Designing a minibinder for a CheY-like chemotaxis protein

The target is a CheY-like chemotaxis protein from Rhodospirillales. Its site combines an exposed strand edge, whose backbone can pair with another strand, and a neighboring helix bearing leucines, alanines and positively charged side chains.

Target sequence: MTRDDVDTLARPASGLEWRHRCGPAAQADRTESDRTESPRRGTQAAVRPLRLLIVEDETLAAEAVGMAAMDLGHIVCGTARTEEEAVAIAGRERPDVALMDVRLAGGDGIEAARRLRANYGIRSIFLSGYANHAIMARITETYPLGVVNKPYSLAQLKLALDLAARRLHGPRG

The binder has 77 residues. Its third strand lies along the target's strand edge, and its three helices reach the surrounding surface.

Starting binder sequence: PESLREFLRRYARQASSLSLEEIFEALRSEGYRFEVRPRDGDEPVLYVRDPDDGVVMFLNVSEEEAREIEELVRRSQ

Here is the predicted structure of the unmutated complex.
Amino acid sequence: MTRDDVDTLARPASGLEWRHRCGPAAQADRTESDRTESPRRGTQAAVRPLRLLIVEDETLAAEAVGMAAMDLGHIVCGTARTEEEAVAIAGRERPDVALMDVRLAGGDGIEAARRLRANYGIRSIFLSGYANHAIMARITETYPLGVVNKPYSLAQLKLALDLAARRLHGPRG
Amino acid sequence: PESLREFLRRYARQASSLSLEEIFEALRSEGYRFEVRPRDGDEPVLYVRDPDDGVVMFLNVSEEEAREIEELVRRSQ
């Protein structure tokens, strides 16, 4: 099985409603008079927030990604619509990770990712709507944290961001 | 009535509390499949496939992360 088999047509993510069944991980209301006071190593299940740069040329799309990232507990420290803005903002804001659209009206998202890596050591998570074998090869050469195909669910975005945060802030688990 | 945006924000806040294992289980229950592949001299890769076997994401992970993910996926199956 070749790499071409994994680069077949992206399918739209289903609109399936995401559900979870777990109760809160917060301390159960045991009684205040008999609380367990021994903090565990690190906070339960929480990952430390990432500082994210969003690189996306369409304003509504950038806002949607930014709101999703903030709702997942991260910090959006900038948005850039062009390759040059991405490089400039990254130098000022020093994000942990870039959420990188592959196509930009004022440049090339793959080249932006390469420059962020080369100049600042910042790796990217690509948000891709279409990727043939040649595009994927170019993306891979930037040493990304990963690629998420559009459309994607909130759970997919959370998985990518959680793994990136664990990678960058240390394995506390 | 609650706007669509407000509904999605509330839903996202519930998701933000999920552990890594809970995220894998949520995706697996919707038919997504996971595979970790090692690469000689480079980072292992986590592939995520939709129910139609299409790759919908991949993530470069550390060796330690790869082992943890393999264990989580095995326990969730």
């Amino acid at each position: 099985m070749t790499r071409d088999d994994v680069d077949t047509l992206a399918r739209p993510a289903s609109g399936l409603e995401w559900r979870h069944r777990c109760g809160p991980a917060a301390q159960a209301d045991r009684t205040e008079s008999d609380r367990t006071e021994s903090p565990r190593r690190g906070t339960q299940a929480a990952v430390r927030p990432l500082r994210l740069l969003i690189v996306e040329d369409e304003t509504l799309a950038a806002e949607a990604v930014g709101m999703a990232a903030m709702d997942l507990g991260h910090i959006v420290c900038g948005t850039a619509r062009t390759e040059e803005e991405a490089v400039a903002i990254a130098g000022r804001e020093r994000p942990d990770v870039a959420l990188m659209d592959v196509r930009l009206a004022g440049g090339d998202g793959i080249e932006a990712a390469r420059r962020l890596r080369a100049n600042y050591g910042i790796r990217s998570i690509f948000l891709s709507g279409y990727a043939n074998h040649a595009i994927m090869a170019r993306i891979t050469e930037t040493y990304p944290l990963g690629v998420v195909n559009k459309p994607y669910s909130l759970a997919q975005l959370k998985l990518a961001l959680d793994l990136a945060a664990r990678r960058l802030h240390g394995p506390r688990g | 009535p609650e706007s669509l945006r407000e509904f999605l924000r509330r839903y996202a806040r519930q998701a933000s509390s999920l552990s890594l294992e809970e995220i894998f289980e949520a995706l697996r229950s919707e038919g997504y499949r996971f595979e970790v592949r090692p690469r000689d001299g480079d980072e292992p890769v986590l592939y995520v496939r939709d129910p139609d076997d299409g790759v919908v994401m991949f993530l470069n992970v550390s060796e330690e992360e790869a082992r943890e993910i393999e264990e989580l996926v095995r326990r969730s199956q």

Every structure and binding outcome described here is computed rather than measured. Each variant is made from, and compared with, the best design so far, initially the starting design. Residues belong to the binder unless identified as the target's.

What happens with Phe24 to Asn, Ala26 to Lys, Leu46 to Thr and Val48 to His?

Prediction: This variant is a far poorer predicted binder and is discarded. Before mutation, Phe24 in the second helix rests against target Leu159, which Leu46 and Val48 in the second strand also graze. The variant cannot be placed reliably, so its contacts are unknown. Making all three polar plausibly disrupts a hydrophobic cluster, and perhaps the binder's own core.

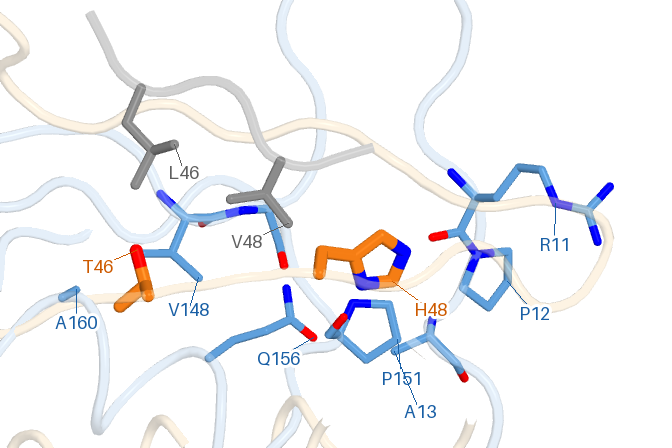
Leu46 to Thr and Val48 to His, overlaid on the earlier pose, with old side chains gray, new ones orange and target residues, including Val148, Gln156 and Ala160, blue. In every panel, a dashed line is a polar contact in that particular model; the text counts only contacts that most of the models share.

How does the binder respond to Ala15 to Arg, Glu30 to Asn, Glu43 to Lys and Leu46 to Ile?

Prediction: It becomes a much poorer predicted binder, with no dependable pose, so the starting design stays. The original Glu43, in a loop, forms salt bridges with target Arg123 and Arg167, which would be expected to repel lysine. Arg15 also puts a long, charged side chain where alanine meets target Leu154.

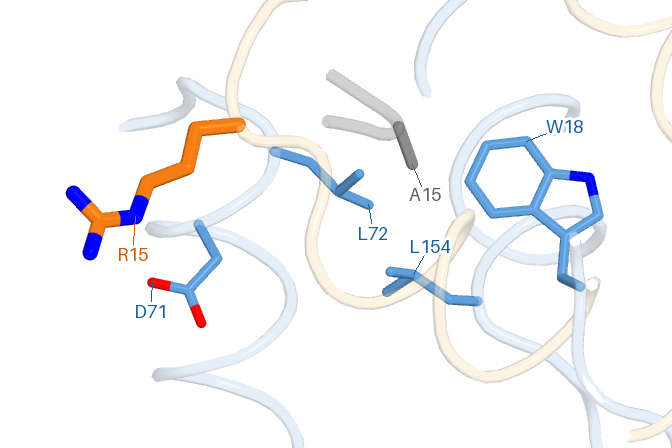
Ala15 to Arg, overlaid on the earlier pose, near target Trp18, Asp71, Leu72 and Leu154.

What about Ala12 to Lys, Ser16 to Tyr, Val56 to Tyr and Glu68 to Asp?

Prediction: The result is a far poorer predicted binder and is dropped. The binder shifts, and position 12 in the first helix loses contact with target Asp71. Val56 in the third strand pairs backbone to backbone with target Asn149, whereas Tyr56 hydrogen-bonds to it without that pairing. Tyr16 and Asp68 retain their predecessors' contacts. The added bulk may disturb how the binder sits.

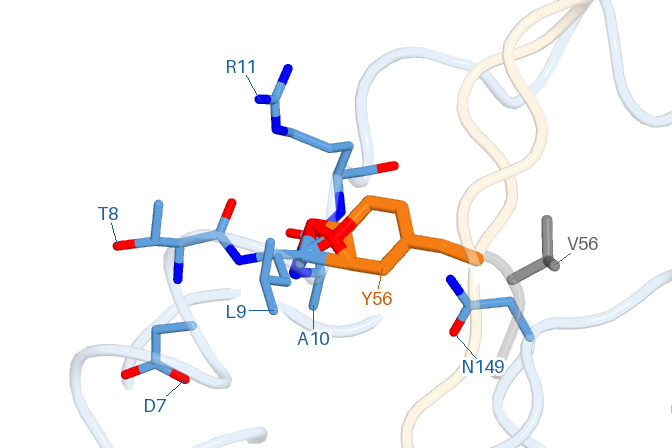
Val56 to Tyr near target Leu9, Arg11 and Asn149, with the old binder overlaid on the new pose.

What follows from Arg9 to Ile, Glu43 to Tyr, Asn60 to Trp and Glu68 to Gln?

Prediction: These mutations give a much poorer predicted binder and are not kept. Trp60 in the third strand spreads over target Pro144 through Val147 but lacks asparagine's hydrogen bond to the target Pro144 backbone. The Glu43 salt bridges disappear, as does the one between Glu68 in the third helix and target Arg166. Extra packing apparently cannot replace these polar links.

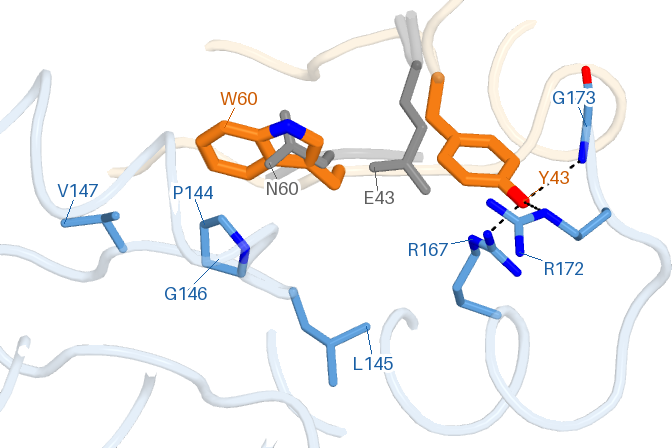
Asn60 to Trp and Glu43 to Tyr beside target Pro144, Leu145, Val147 and Arg167.

How do Glu30 to Arg, Pro44 to Ala, Met57 to Ser and Leu59 to His fare?

Prediction: They make a far poorer predicted binder, which has no trustworthy placement and is set aside. In the original third strand, Met57 lies against target Val148 and Gln156, and Leu59 against target Leu159 and Ala160. Small serine and polar histidine probably cover this largely nonpolar patch badly.

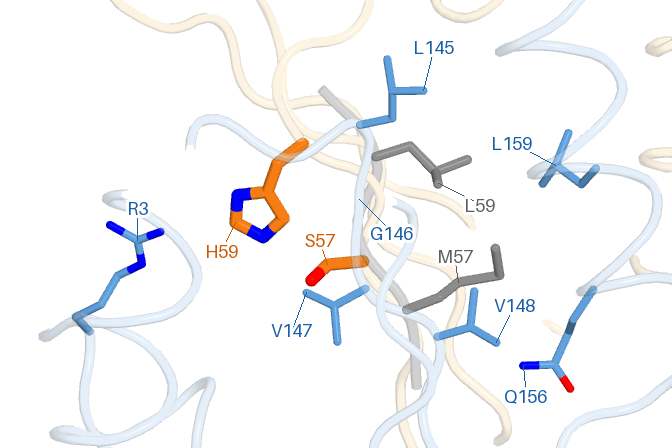
Leu59 to His and Met57 to Ser, overlaid on the earlier pose, near target Val148, Gln156 and Leu159.

What is the effect of Leu27 to Phe, Glu43 to Gln, Asp52 to Pro and Leu59 to Met?

Prediction: A much poorer predicted binder results, with an uncertain pose, and the starting design stands. Gln43 lacks the charge needed for salt bridges, while phenylalanine may crowd the spot where Leu27 meets target Ala155. Proline could also distort its loop, so the milder change at 59 cannot be judged separately.

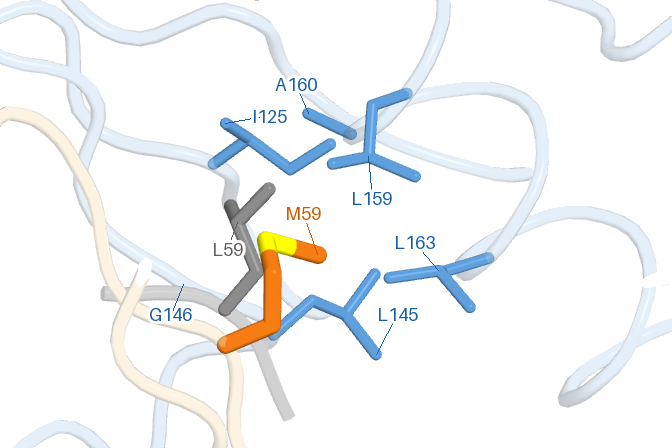
Leu59 to Met among target Leu145, Leu159, Ala160 and Leu163.

What comes of Ser19 to Ala, Glu30 to Arg, Asn60 to His and Ile69 to Val?

Prediction: This is a far poorer predicted binder and goes no further. His60 keeps its backbone pairing with target Leu145 but loses the hydrogen bond to target Pro144. The shorter Val69 in the third helix no longer reaches target Leu163. As the binder shifts, the backbones of Ser16 and Leu18 also release target Lys158.

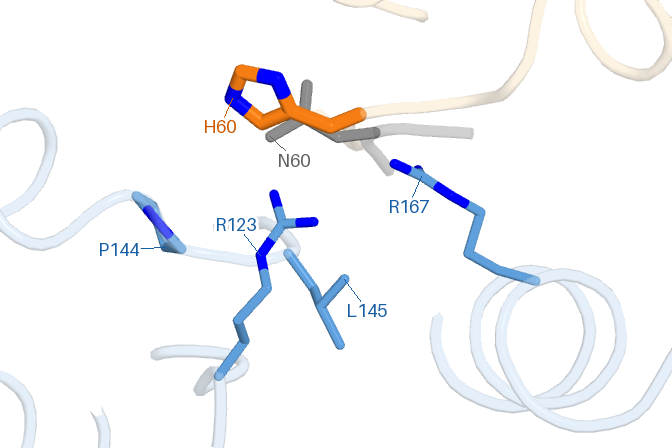
Asn60 to His beside target Arg123, Pro144, Leu145 and Arg167.

Where do Ala12 to Arg, Glu22 to Met, Leu46 to Tyr and Val56 to Asn lead?

Prediction: They yield a much poorer predicted binder, which is discarded. The mutated positions largely keep their contacts and offer little explanation. Elsewhere, Ile23 leaves target Leu159 and Ser16 loses its bond to target Lys158, although Glu43 gains one to target Tyr143. The larger Tyr46 might disturb the binder's internal packing.

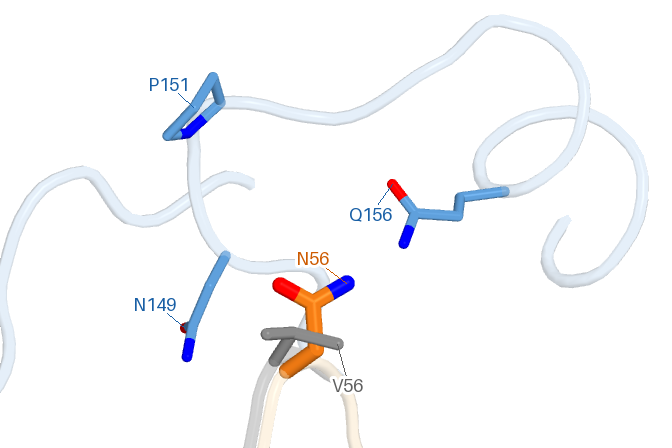
Val56 to Asn near target Asn149, Pro151 and Gln156, with the old binder overlaid on the new pose.

What happens with Arg9 to Asn, Tyr32 to Leu, Phe58 to Tyr and Glu65 to Leu?

Prediction: The variant is a better predicted binder and, with all four mutations, becomes the best design so far. Leu32, in a loop, settles against target Gln156, which tyrosine only brushes. In the third helix, Leu65 meets target Leu163 and Arg166 in place of glutamate's contact with target Arg167. Tyr58 preserves the contacts with target Met136 and Val147, and Asn9 makes no lasting contact. The pose shifts, adding a hydrogen bond from Glu30 to target Ser153 while Ser16 and Leu18 lose theirs to target Lys158. Improved nonpolar packing may explain the gain, but no mutation is tested alone.

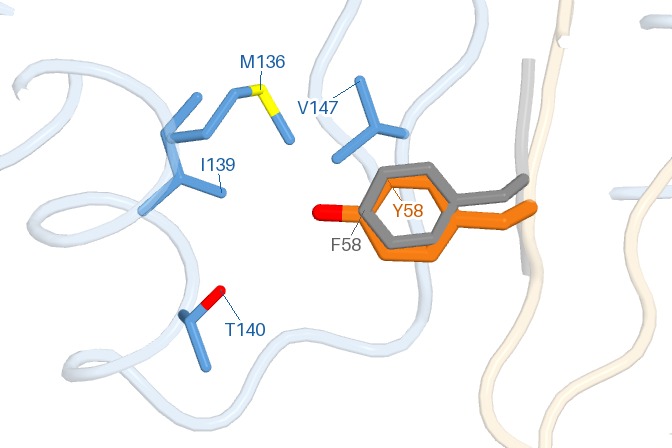
Phe58 to Tyr beside target Met136, Ile139, Thr140 and Val147.

What about Arg5 to Asn, Asn9 to Glu, Ala15 to Ile and Val56 to Ser?

Prediction: Together they make a better predicted binder, and all are carried forward. Ala15 offers a backbone hydrogen bond to target Lys158, whereas the larger Ile15 nestles against target Leu154, Ala155 and Lys158. Ser56 preserves the pairing with target Asn149, and its hydroxyl adds a hydrogen bond to target Gln156. Positions 5 and 9 stay off the interface, while a shift brings Leu8 and Tyr11 onto target Trp18. Ile15 and Ser56 are plausible contributors, though their effects are not separated.

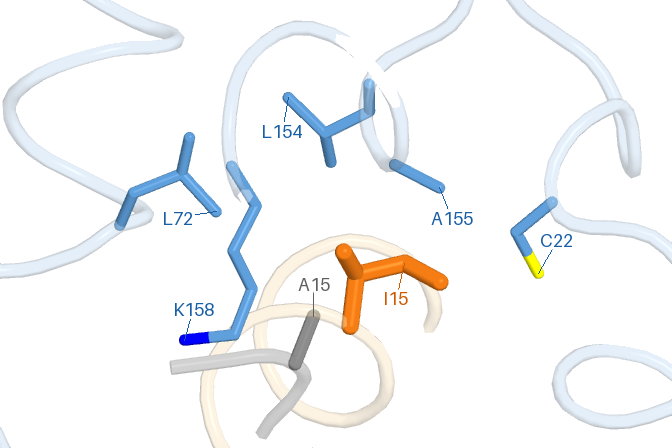
Ala15 to Ile near target Leu154, Ala155 and Lys158, with the old binder overlaid on the new pose.

How do Glu22 to Thr, Ala26 to Met, Glu43 to Gln and Asn60 to Leu fare?

Prediction: The outcome is a far poorer predicted binder, and none is kept. Gln43 makes a hydrogen bond to target Arg167 in place of salt bridges to target Arg123 and Arg167. Leu60 still pairs with target Leu145, but its hydrocarbon side chain cannot donate a hydrogen bond to target Pro144. Both losses probably matter.

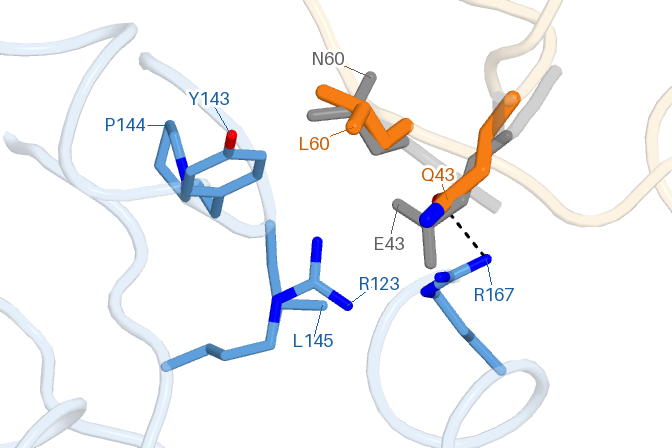
Asn60 to Leu and Glu43 to Gln beside target Arg123, Pro144, Leu145 and Arg167.

What follows from Ser16 to Gln, Ile23 to Asp, Val61 to Glu and Glu68 to Tyr?

Prediction: This much poorer predicted binder has no reliable pose and is dropped. Ile23 in the second helix normally sits against target Lys158 and Leu159. Despite the nearby lysine, burying aspartate beside a leucine is likely costly. Tyr68 also removes the charge that pairs with target Arg166.

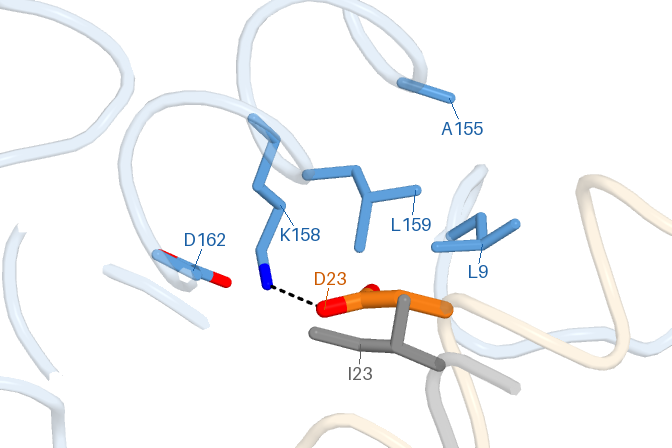
Ile23 to Asp among target Ala155, Lys158, Leu159 and Asp162.

What is the effect of Tyr11 to Gln, Gln14 to Glu, Ser16 to Ala and Asp42 to Glu?

Prediction: The variant is a comparable predicted binder, so the best design so far is unchanged. Position 11 gives up packing against target Trp18, His20, Cys22 and Leu154. Ala16 loses serine's hydrogen bond to the target Asp71 backbone but keeps its other contacts, and Glu42 loses aspartate's bond to target Tyr143. These interactions appear dispensable, at least in this combination.

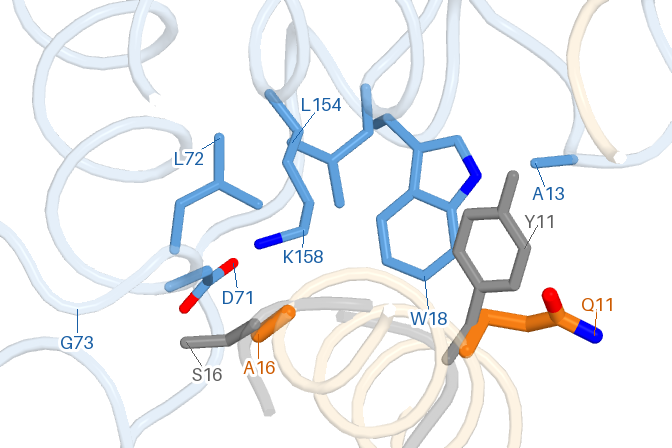
Ser16 to Ala and Tyr11 to Gln near target Trp18, Asp71, Leu72, Leu154 and Lys158.

What comes of Tyr11 to Glu, Leu32 to Gln, Met57 to Thr and Asn60 to Val?

Prediction: A poorer predicted binder emerges and is set aside. Thr57 hydrogen-bonds to target Gln156 but forfeits methionine's packing against target Val148 and Ala160. Gln32 only skims target Gln156, and Val60 cannot make the side-chain bond to target Pro144. Since the previous variant tolerates losing Tyr11, these changes seem likelier causes, although the new charge at 11 could contribute.

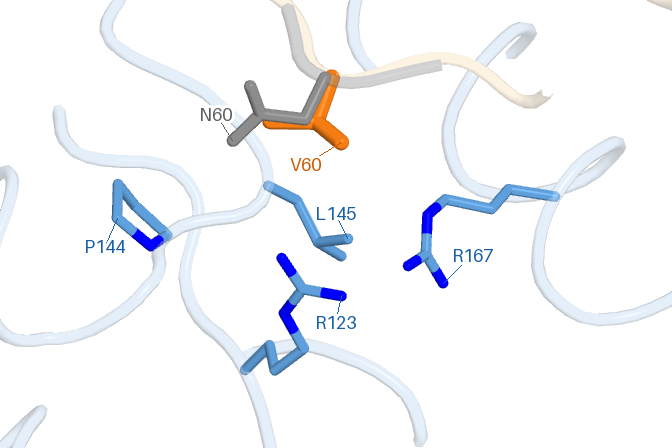
Asn60 to Val near target Pro144, Leu145 and Arg167, with the old binder overlaid on the new pose.

How does the binder respond to Leu4 to Phe, Phe7 to Trp, Leu18 to Val and Leu65 to Ala?

Prediction: It becomes a poorer predicted binder, and the mutations are dropped. Ala65 is too short to maintain leucine's packing, now against target Arg166 and Arg167, and Leu20 comes away from target Leu163 and Arg166. Val18 touches target Lys158 without the former backbone bond. A new hydrogen bond and packing between Trp7 and target Gln27 apparently do not compensate.

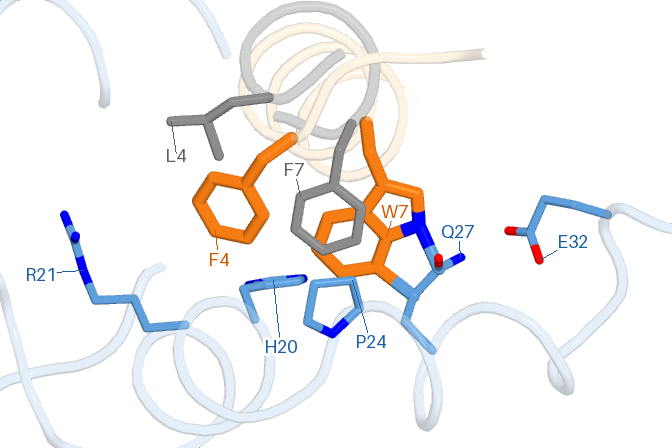
Leu4 to Phe and Phe7 to Trp near target His20, Pro24 and Gln27, with the old binder overlaid on the new pose.

Where do Leu4 to Asn, Glu21 to Ala, Ile23 to Leu and Leu27 to Met lead?

Prediction: They give about as good a predicted binder and are not adopted. Leu23 and Met27 preserve the second helix's packing around target Leu159, adding contacts with target Ala155 and Gln156 respectively. Asn4 and Ala21 have no stable target partner. This face seems to accept hydrophobic side chains of similar size.

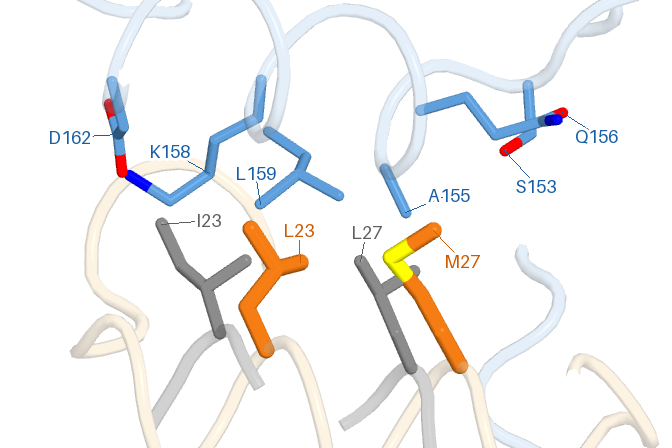
Ile23 to Leu and Leu27 to Met beside target Ala155, Gln156, Lys158 and Leu159.

What happens with Ile23 to Phe, Asp42 to Tyr, Ser56 to Asp and Met57 to Phe?

Prediction: The variant is a far poorer predicted binder, cannot be positioned with confidence and is discarded. Rigid rings may not fit where Ile23 meets target Leu159 and flexible Met57 meets target Val148 and Ala160. Asp56 also introduces a charge where serine bonds to target Gln156.

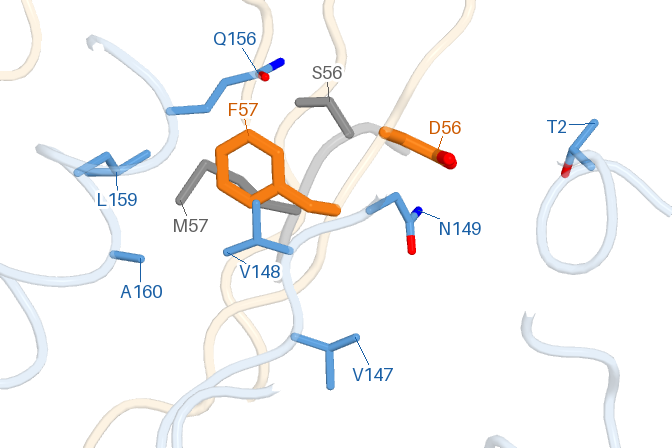
Met57 to Phe and Ser56 to Asp near target Val148, Asn149, Gln156 and Ala160.

The best design overall is a better predicted binder than the start. It carries Arg5 to Asn, Arg9 to Glu (by way of Asn), Ala15 to Ile, Tyr32 to Leu, Val56 to Ser, Phe58 to Tyr and Glu65 to Leu, and its interface is modelled with confidence.

Final binder sequence: PESLNEFLERYARQISSLSLEEIFEALRSEGLRFEVRPRDGDEPVLYVRDPDDGVSMYLNVSEELAREIEELVRRSQ

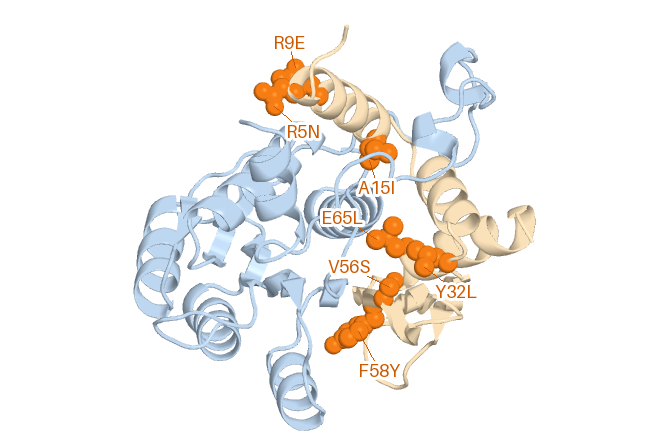
The whole final complex, with the target pale blue, the binder pale orange and side chains that differ from the start as orange spheres.

What does this target want from a binder?

Because the mutations come in groups, preferences at single positions are inferences. The predictions favor a third strand paired with target Leu145, Val147 and Asn149. Along it they favor a small hydroxyl at 56, methionine at 57, an aromatic ring at 58, leucine at 59 and asparagine at 60, whose amide reaches the target Pro144 backbone.

Against the target helix, they favor hydrophobic side chains: Ile15, Leu20, Phe24, Leu32, Leu65 and Ile69, with medium-sized, nonaromatic ones at 23 and 27. Around this patch they favor glutamates at 43 and 68, facing the target's arginines. Tyr11 and the side-chain hydrogen bonds of Ser16 and Asp42 seem less important.

Every variant that replaces Glu43, Leu46, Met57, Leu59, Asn60 or Glu68 is a poorer predicted binder. The predictions argue against putting polar groups into the hydrophobic patch, forcing rings into 23, 27 or 57, and trading the salt bridges of Glu43 or the side-chain hydrogen bond of Asn60 for extra bulk.